Our target is carbonic anhydrase: MAEGKFATSVTCMDGRIQLPLAKWIKENYSVDYVDAITEPGVDKKVADNSDLESIKTKVGISINAHKSELIVVSGHYDCAGNPVSDEEHKSQIKKGVEVISSWNTGAKVIGVWVDDTWNVNVL

The starting nanobody, numbered sequentially along the chain like the target, was: EVQLVESGGGLVQAGGSLRLSCAASGFTSGFFVTDWYRQAPGKQRVVVASIFLSGRTSYSNSVKGRFTISRDNAKNTVYLQMNSLKPEDTAVYYCAADGGLASSGNSDYWGQGTQVTVSS

Folding the sequences together gives this model.
Amino acid sequence: MAEGKFATSVTCMDGRIQLPLAKWIKENYSVDYVDAITEPGVDKKVADNSDLESIKTKVGISINAHKSELIVVSGHYDCAGNPVSDEEHKSQIKKGVEVISSWNTGAKVIGVWVDDTWNVNVL
Amino acid sequence: EVQLVESGGGLVQAGGSLRLSCAASGFTSGFFVTDWYRQAPGKQRVVVASIFLSGRTSYSNSVKGRFTISRDNAKNTVYLQMNSLKPEDTAVYYCAADGGLASSGNSDYWGQGTQVTVSS
């Protein structure tokens, strides 16, 4: 059985953001580990609210098996899987937060934007 | 409607303490996740402390060990006890809350902020 405190990250697979995002979550929310649930351009996918069964299942494992109380939904600058403007990304992230919040997991859901210097910004 | 009102800010010397309060009205009990954020001049707003539905608390590394978040459900009030204050703690402090199961996420409700200034 895994020990320690976990958060759940729903994030693009882009390797450039993985370490900055996980470090930010650990430093700001006092967790030991971050479960990474990835899809290319995930902000668009969750905002569209379609074909989310795999993501929802993995979130459920993070919540139920690891007792995560926090889900972080992110999008990022220069995303090949979702090549839209920064403002469109931020809108999609906010919509994705609403969609994931509707799953009633009991976890807090936040949206973040990883910018062109790979800094994490709360939306 | 739901409103959050912060209080307890002010001017304090380094090493001192302040206790911030976040009074909530219009909330139904039991669906109340609260965060404290701060925003220093010219900086982005950052989370400082959170209290989750379970009662578990979390802190950013910058305040861990110095700040304590707590909740009084009978008064619908969340507190941030701030000890060993440093000049870098100078910021406007905001409380923010989630509105329960129908939450839109990213904290549905925000207070207007209370200024904390820490002088050397």

Every structure and binding change here came from a computer prediction, and none was measured in the lab.

## Variant 1

We began with p.Val33Ala in CDR1 and p.Asn106Gln in CDR3, and due to these swaps the predicted interaction was badly undermined. Val33 had rested against target Lys108, while Asn106 had hydrogen-bonded to the target backbone at Val109, Gly111 and Leu123. The variant could not be placed reliably, so we couldn't tell which swap did the damage. The starting design remained the parent, our best so far.

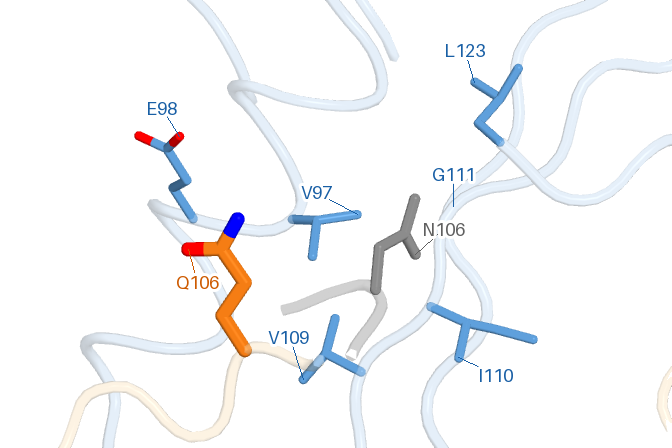
Here is p.Asn106Gln laid onto the parent's pose, with the old side chain gray, the new one orange and target residues, including Val109, Gly111 and Leu123, blue. Only one of the repeated predictions is pictured each time, with dashes for its possible hydrogen bonds; the description keeps to bonds found in a majority of the models.

## Variant 2

Next came p.Ser58Ala in CDR2 and p.Asp108Glu in CDR3; binding rose, per the model. Ser58 had leaned on target Tyr29 and Ser30, and alanine kept only Tyr29. A methyl group may suit that aromatic ring, though the swaps were never separated. Binder position 108 had no lasting contact either way, and Asn106 actually lost two hydrogen bonds, so the contacts didn't readily explain the gain. Both swaps were carried forward.

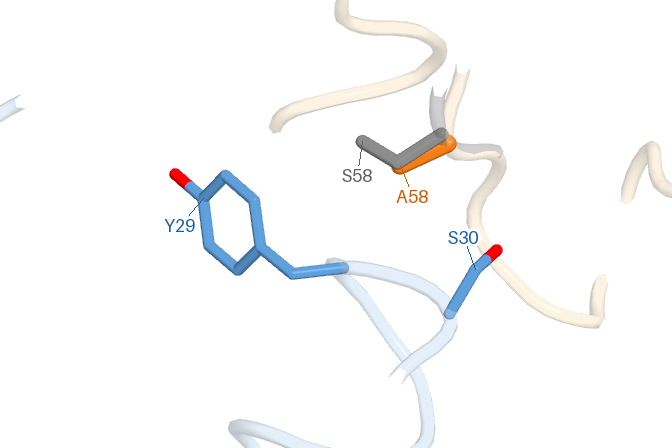
This is p.Ser58Ala beside target Tyr29 and Ser30.

## Variant 3

Following p.Leu53His, p.Ser54His and p.Tyr59Gly in CDR2, plus p.Asn106Phe in CDR3, predicted affinity fell far below the parent's. Ser54 had hydrogen-bonded to target Glu69, and the Tyr59 backbone to target Ser30; the other two had only grazed the surface. No dependable pose emerged. Perhaps the rings crowded the interface, or glycine made the backbone too flexible.

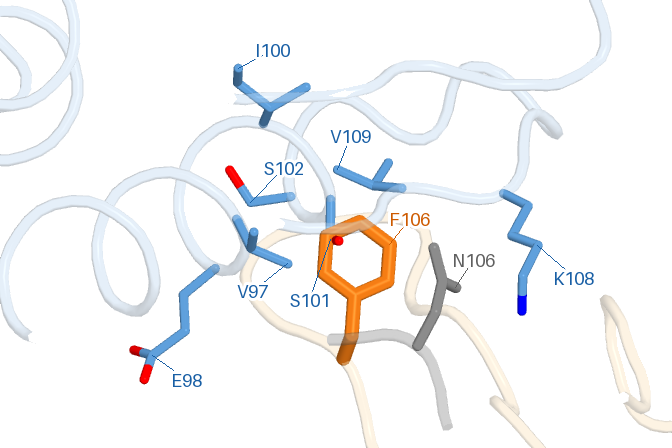
Laid onto the parent's pose, p.Asn106Phe appears near target Ser101, Lys108 and Val109.

## Variant 4

The change here was p.Phe32Leu in CDR1, with p.Asp98Thr, p.Gly100Gln and p.Asn106Gln in CDR3. The modelled hold on the target was tighter. The binder shifted, and Leu32 settled against target Gly106, where phenylalanine had made no stable contact. Gln100 gained packing and a hydrogen bond with Asn104 in the same target loop. Gln106 lay against target Ser101 and Val109 and bonded to the latter's backbone, while Thr98, like the aspartate, just brushed target Lys108.

Glutamine's long reach and amide tip plausibly helped, but no single swap could claim the credit. All four entered the parent.

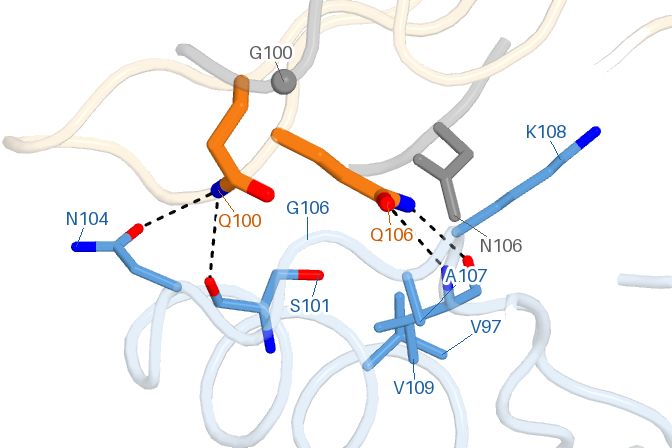
With the old binder laid onto the new pose, p.Asn106Gln and p.Gly100Gln appear near target Ser101, Asn104 and Val109.

## Variant 5

When p.Val33Leu and p.Asp35Ser were applied to CDR1, binding was predicted to weaken sharply. Both positions had met Lys108 on a target strand, Val33 through packing and Asp35 through a salt bridge. Serine cannot supply that negative charge, a likely reason why no convincing complex formed, although the larger leucine could have contributed.

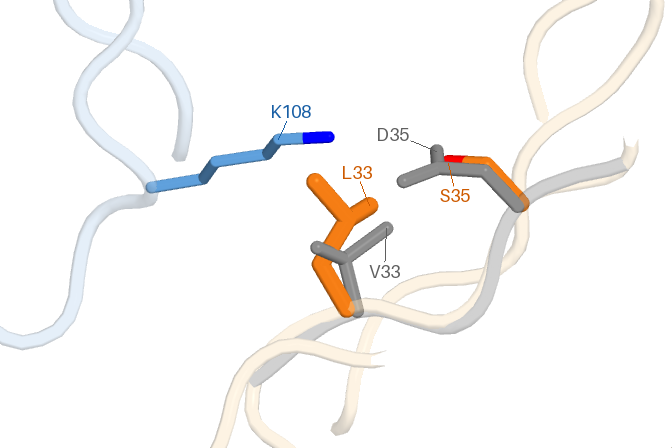
Here p.Val33Leu and p.Asp35Ser are overlaid on the parent's pose beside target Lys108.

## Variant 6

Then p.Ala102Ser and p.Gly105Tyr were tried in CDR3; computed binding dropped. The original small residues had skimmed target Asn104, with Gly105 also near target Ser101 and Ser102. Neither replacement held a contact, and Gln100 lost its hydrogen bond to target Asn104, suggesting that the binder's loop had been disturbed.

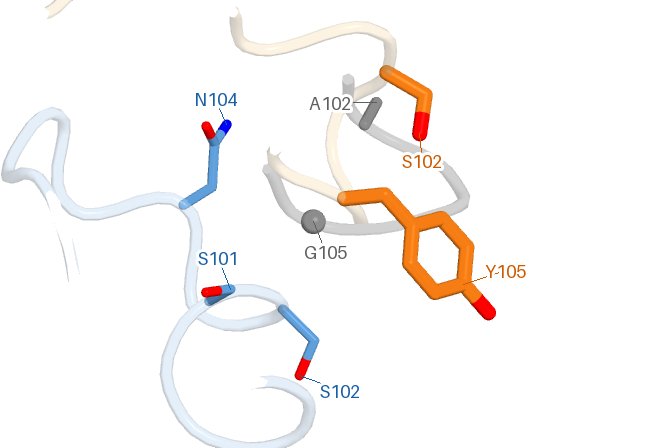
These are p.Gly105Tyr and p.Ala102Ser with target Ser101, Ser102 and Asn104.

## Variant 7

After p.Phe31Leu in CDR1, predicted affinity stayed about level with the parent's. Neither side chain engaged the target consistently, so trading one hydrophobic group for another probably mattered little. The swap was not kept.

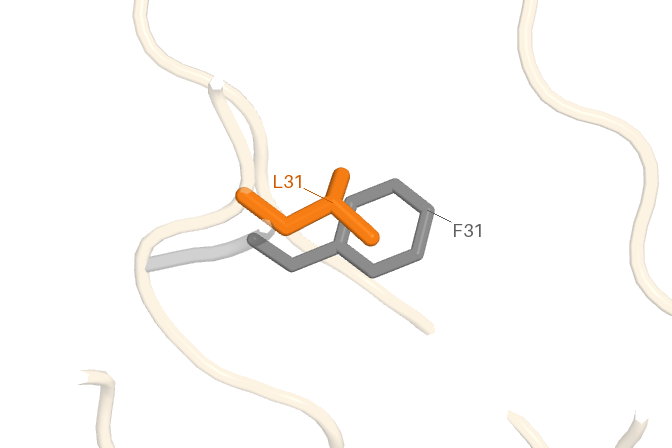
This is p.Phe31Leu, with no target residue near enough to draw.

## Variant 8

This variant combined p.Leu32Phe in CDR1 with p.Ser50Gly, p.Ser54Ile and p.Thr57Val in CDR2. The computed hold was far looser, with no trustworthy pose. Leu32 had sat against target Gly106, and Ser50 and Thr57 had made only glancing contacts. Isoleucine lacks the hydroxyl that Ser54 had offered target Glu69, which was one possible cause among four simultaneous swaps.

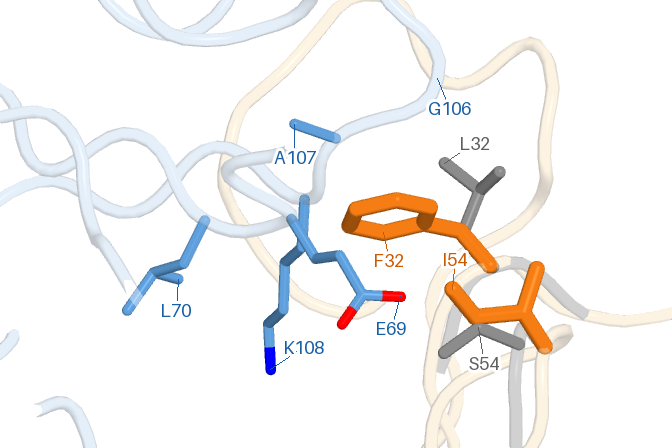
Overlaid on the parent's pose, p.Leu32Phe and p.Ser54Ile appear with target Glu69, Gly106 and their neighbours.

## Variant 9

Due to p.Val33Ala alone, the predicted interaction was reinforced. Alanine still nestled against target Lys108, as valine had, so the contacts offered no clear explanation; a smaller CDR1 side chain may have left the lysine more room. This became the parent. Remember that the same swap, paired with p.Asn106Gln, had fared very poorly in the starting design. The parent now held both, so their effect apparently depended on the surrounding sequence.

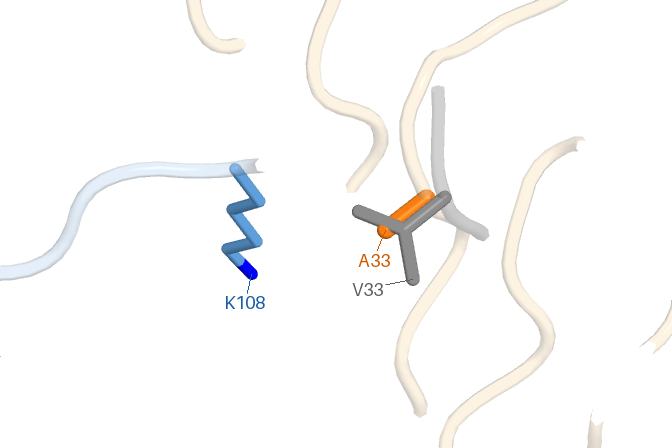
Here is p.Val33Ala next to target Lys108.

## Variant 10

Next was p.Ser50Glu in CDR2; binding dropped steeply, according to the model. Serine had hardly reached target Tyr29, whereas glutamate pressed against it and formed a salt bridge with target Lys108. That sounds attractive, but Ala33 lost its packing against that lysine, as did Gln100 against target Asn104. The new charge pair seemingly cost more in fit than it returned.

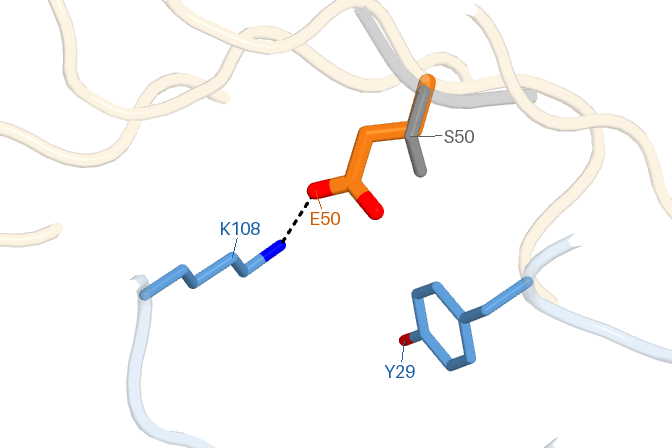
This is p.Ser50Glu with target Tyr29 and Lys108.

## Variant 11

Following p.Leu32Trp in CDR1 and p.Gly105Lys in CDR3, expected affinity decreased greatly against the parent. Tryptophan gave up leucine's contact with target Gly106, perhaps through sheer bulk. Lys105 found a salt bridge to target Glu98, where glycine had only skimmed the nearby helix. Yet Thr98 and Gln100 lost their packing, so again an added charge pair came with losses elsewhere.

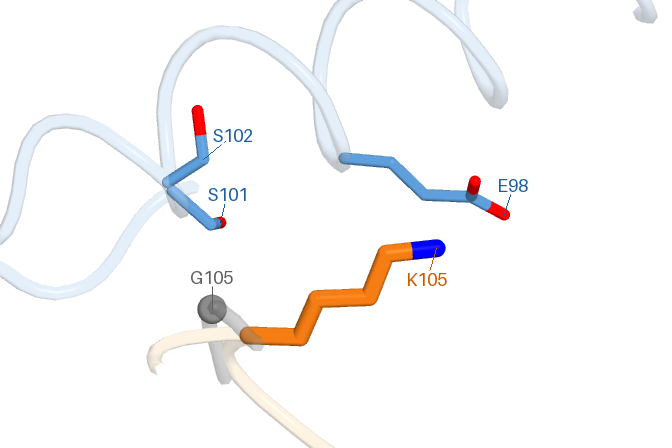
Here p.Gly105Lys appears with target Glu98, Ser101 and Ser102.

## Variant 12

The swaps were p.Ser54Thr and p.Tyr59Met in CDR2, with p.Thr98Ile and p.Ala102Ser in CDR3. The predicted grip was looser. Locally, little looked amiss: Thr54 kept the hydrogen bond to target Glu69, Met59 kept the backbone bond to target Ser30, and Ile98 still met target Lys108. The Ser102 backbone even gained a bond to target Asn104. But Gln100 stopped packing against that asparagine, which may have outweighed the gain.

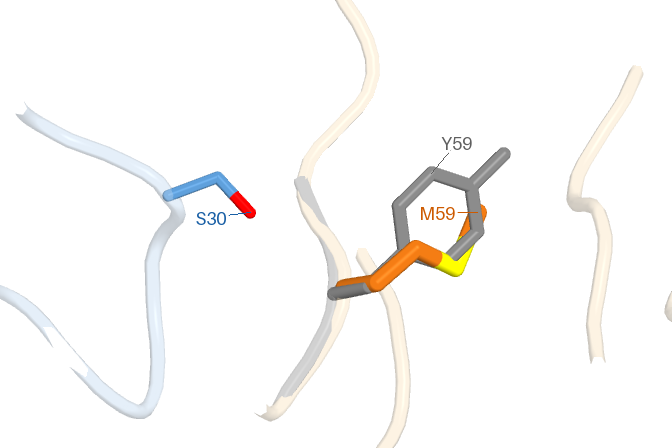
This is p.Tyr59Met beside target Ser30.

## Variant 13

When p.Gln106Ile was applied in CDR3, binding was expected to weaken severely. Glutamine had linked target Ser101, on a helix, and Val109, on a strand, through packing and hydrogen bonds. Isoleucine merely grazed that serine, and Thr98 lost its packing against target Lys108. A shorter, branched side chain without an amide presumably couldn't span the gap, and new packing elsewhere didn't compensate.

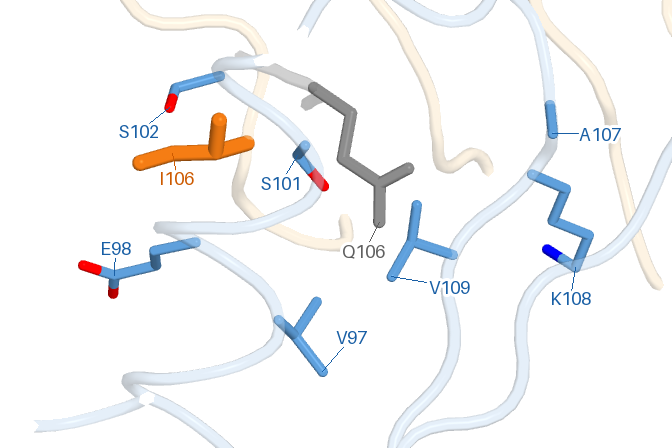
Here is p.Gln106Ile among target residues including Ser101, Lys108 and Val109.

## Variant 14

With p.Gly30Arg in CDR1 and p.Thr57Ile in CDR2, the modelled interaction was essentially undisturbed. Binder position 30 had no persistent contact before or after, and Ile57 gained only a light touch on target Lys5 and Ser30. Both positions looked peripheral, and the parent stayed as it was.

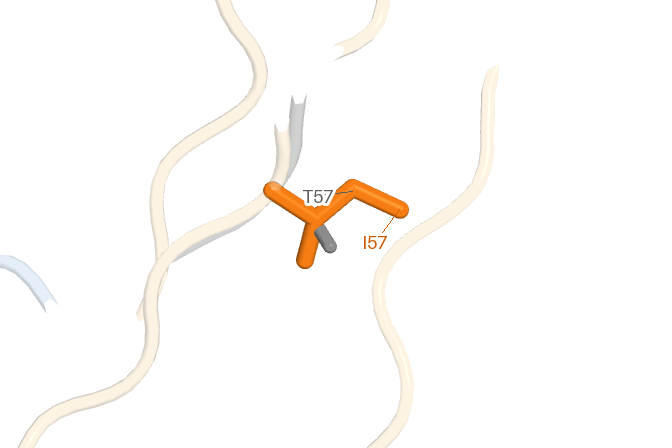
This is p.Thr57Ile, with no target residue within drawing range.

## Variant 15

Then came p.Asp35Ile in CDR1 and p.Thr98Val in CDR3; binding plunged, per the model, leaving no reliable pose. Both original residues had engaged target Lys108, Asp35 by charge and Thr98 by packing. Putting purely hydrophobic groups there probably left the lysine's positive charge without a partner.

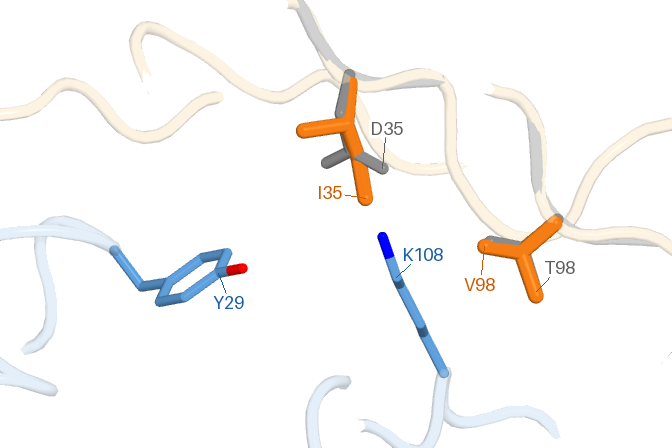
Laid onto the parent's pose, p.Thr98Val and p.Asp35Ile appear with target Tyr29 and Lys108.

## Variant 16

Following p.Thr98Ile by itself, computed affinity fell far short of the parent's. Threonine had sat against target Lys108, while isoleucine only brushed that strand, and Gln100 again lost its packing with target Asn104. Extra bulk or the missing hydroxyl may have displaced CDR3. Variant 12 had carried this swap with a smaller penalty, so its companions there perhaps cushioned it.

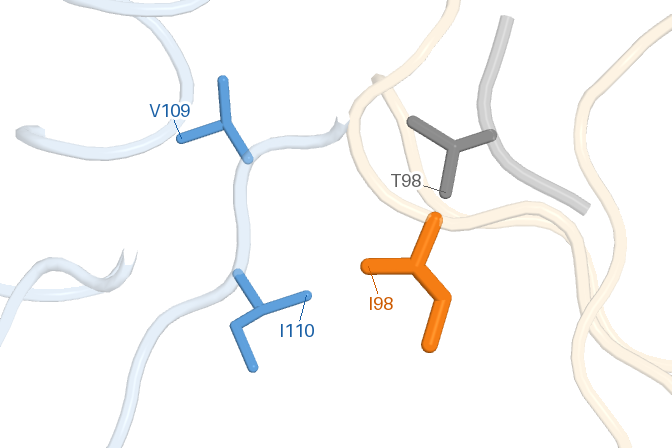
With the old binder laid onto the new pose, p.Thr98Ile appears near target Val109 and Ile110.

## Variant 17

The change was p.Leu32Asp in CDR1 with p.Ala58Val in CDR2, and the modelled hold was much looser. Aspartate lost leucine's contact with target Gly106, while valine reached target Ser30 as well as Tyr29. The binder shifted and gained some contacts, but framework Asn61 let go of target Glu27, and Gln100 lost its packing. Either the new charge or the added bulk could have been responsible.

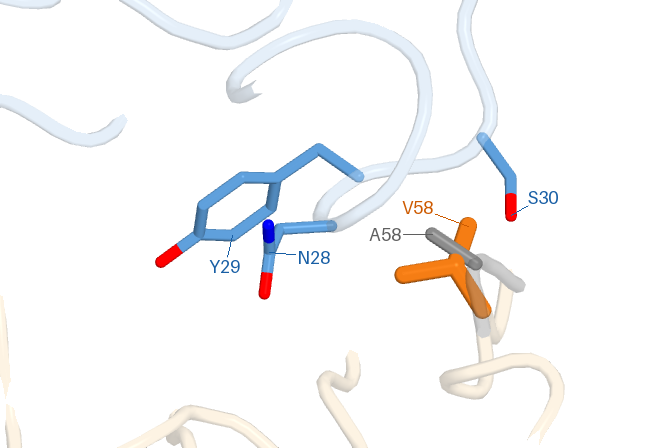
Here is p.Ala58Val with target Asn28, Tyr29 and Ser30.

## Variant 18

When p.Asp35Gly, p.Phe52Leu, p.Arg56Lys and p.Gln106Ile were applied across the three CDRs, binding was predicted to weaken drastically. Phe52 and Arg56 had both lain against target Glu69, the arginine adding a salt bridge. Without a credible pose we couldn't apportion blame, but the charge facing target Lys108 was gone, and p.Gln106Ile had already been costly alone.

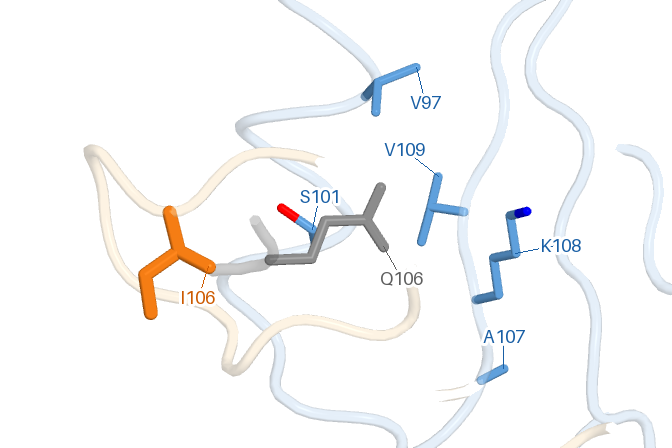
Overlaid on the parent's pose, p.Gln106Ile appears near target Ser101, Lys108 and Val109.

## What the predictions favored

The best design overall was variant 9, predicted to bind far better than the start. It carried p.Phe32Leu, p.Val33Ala, p.Ser58Ala, p.Asp98Thr, p.Gly100Gln, p.Asn106Gln and p.Asp108Glu.

Its sequence was: EVQLVESGGGLVQAGGSLRLSCAASGFTSGFLATDWYRQAPGKQRVVVASIFLSGRTAYSNSVKGRFTISRDNAKNTVYLQMNSLKPEDTAVYYCAATGQLASSGQSEYWGQGTQVTVSS

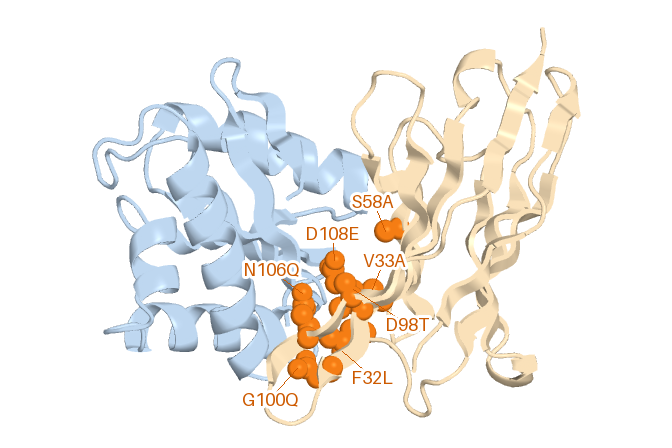
The whole final complex shows the target in pale blue and the binder in pale orange, with side chains that differ from the start as orange spheres.

So what did this target want? Around its Lys108, the predictions favored a negative charge at binder position 35, flanked by compact Ala33 and Thr98. They favored long, hydrogen-bonding amides in CDR3, with Gln100 on target Asn104 and Gln106 spanning target Ser101 and Val109. Modest hydrophobic groups seemed to suit two other spots: Leu32 against target Gly106, and Ala58 against target Tyr29.

The best design also kept an aromatic ring, a hydroxyl and a positive charge around target Glu69, from Phe52, Ser54 and Arg56, though none was tested alone. Val47 and the backbones of Tyr59 and Asn61 held the target stretch from Glu27 to Ser30.

The predictions argued most directly against glutamate at binder position 50 and isoleucine at 98 or 106. Combined swaps also warned against removing Asp35, enlarging Gly105, or putting a ring or an acid at 32. Above all, they disfavored new contacts, even salt bridges, that came at the expense of Gln100's fit against target Asn104.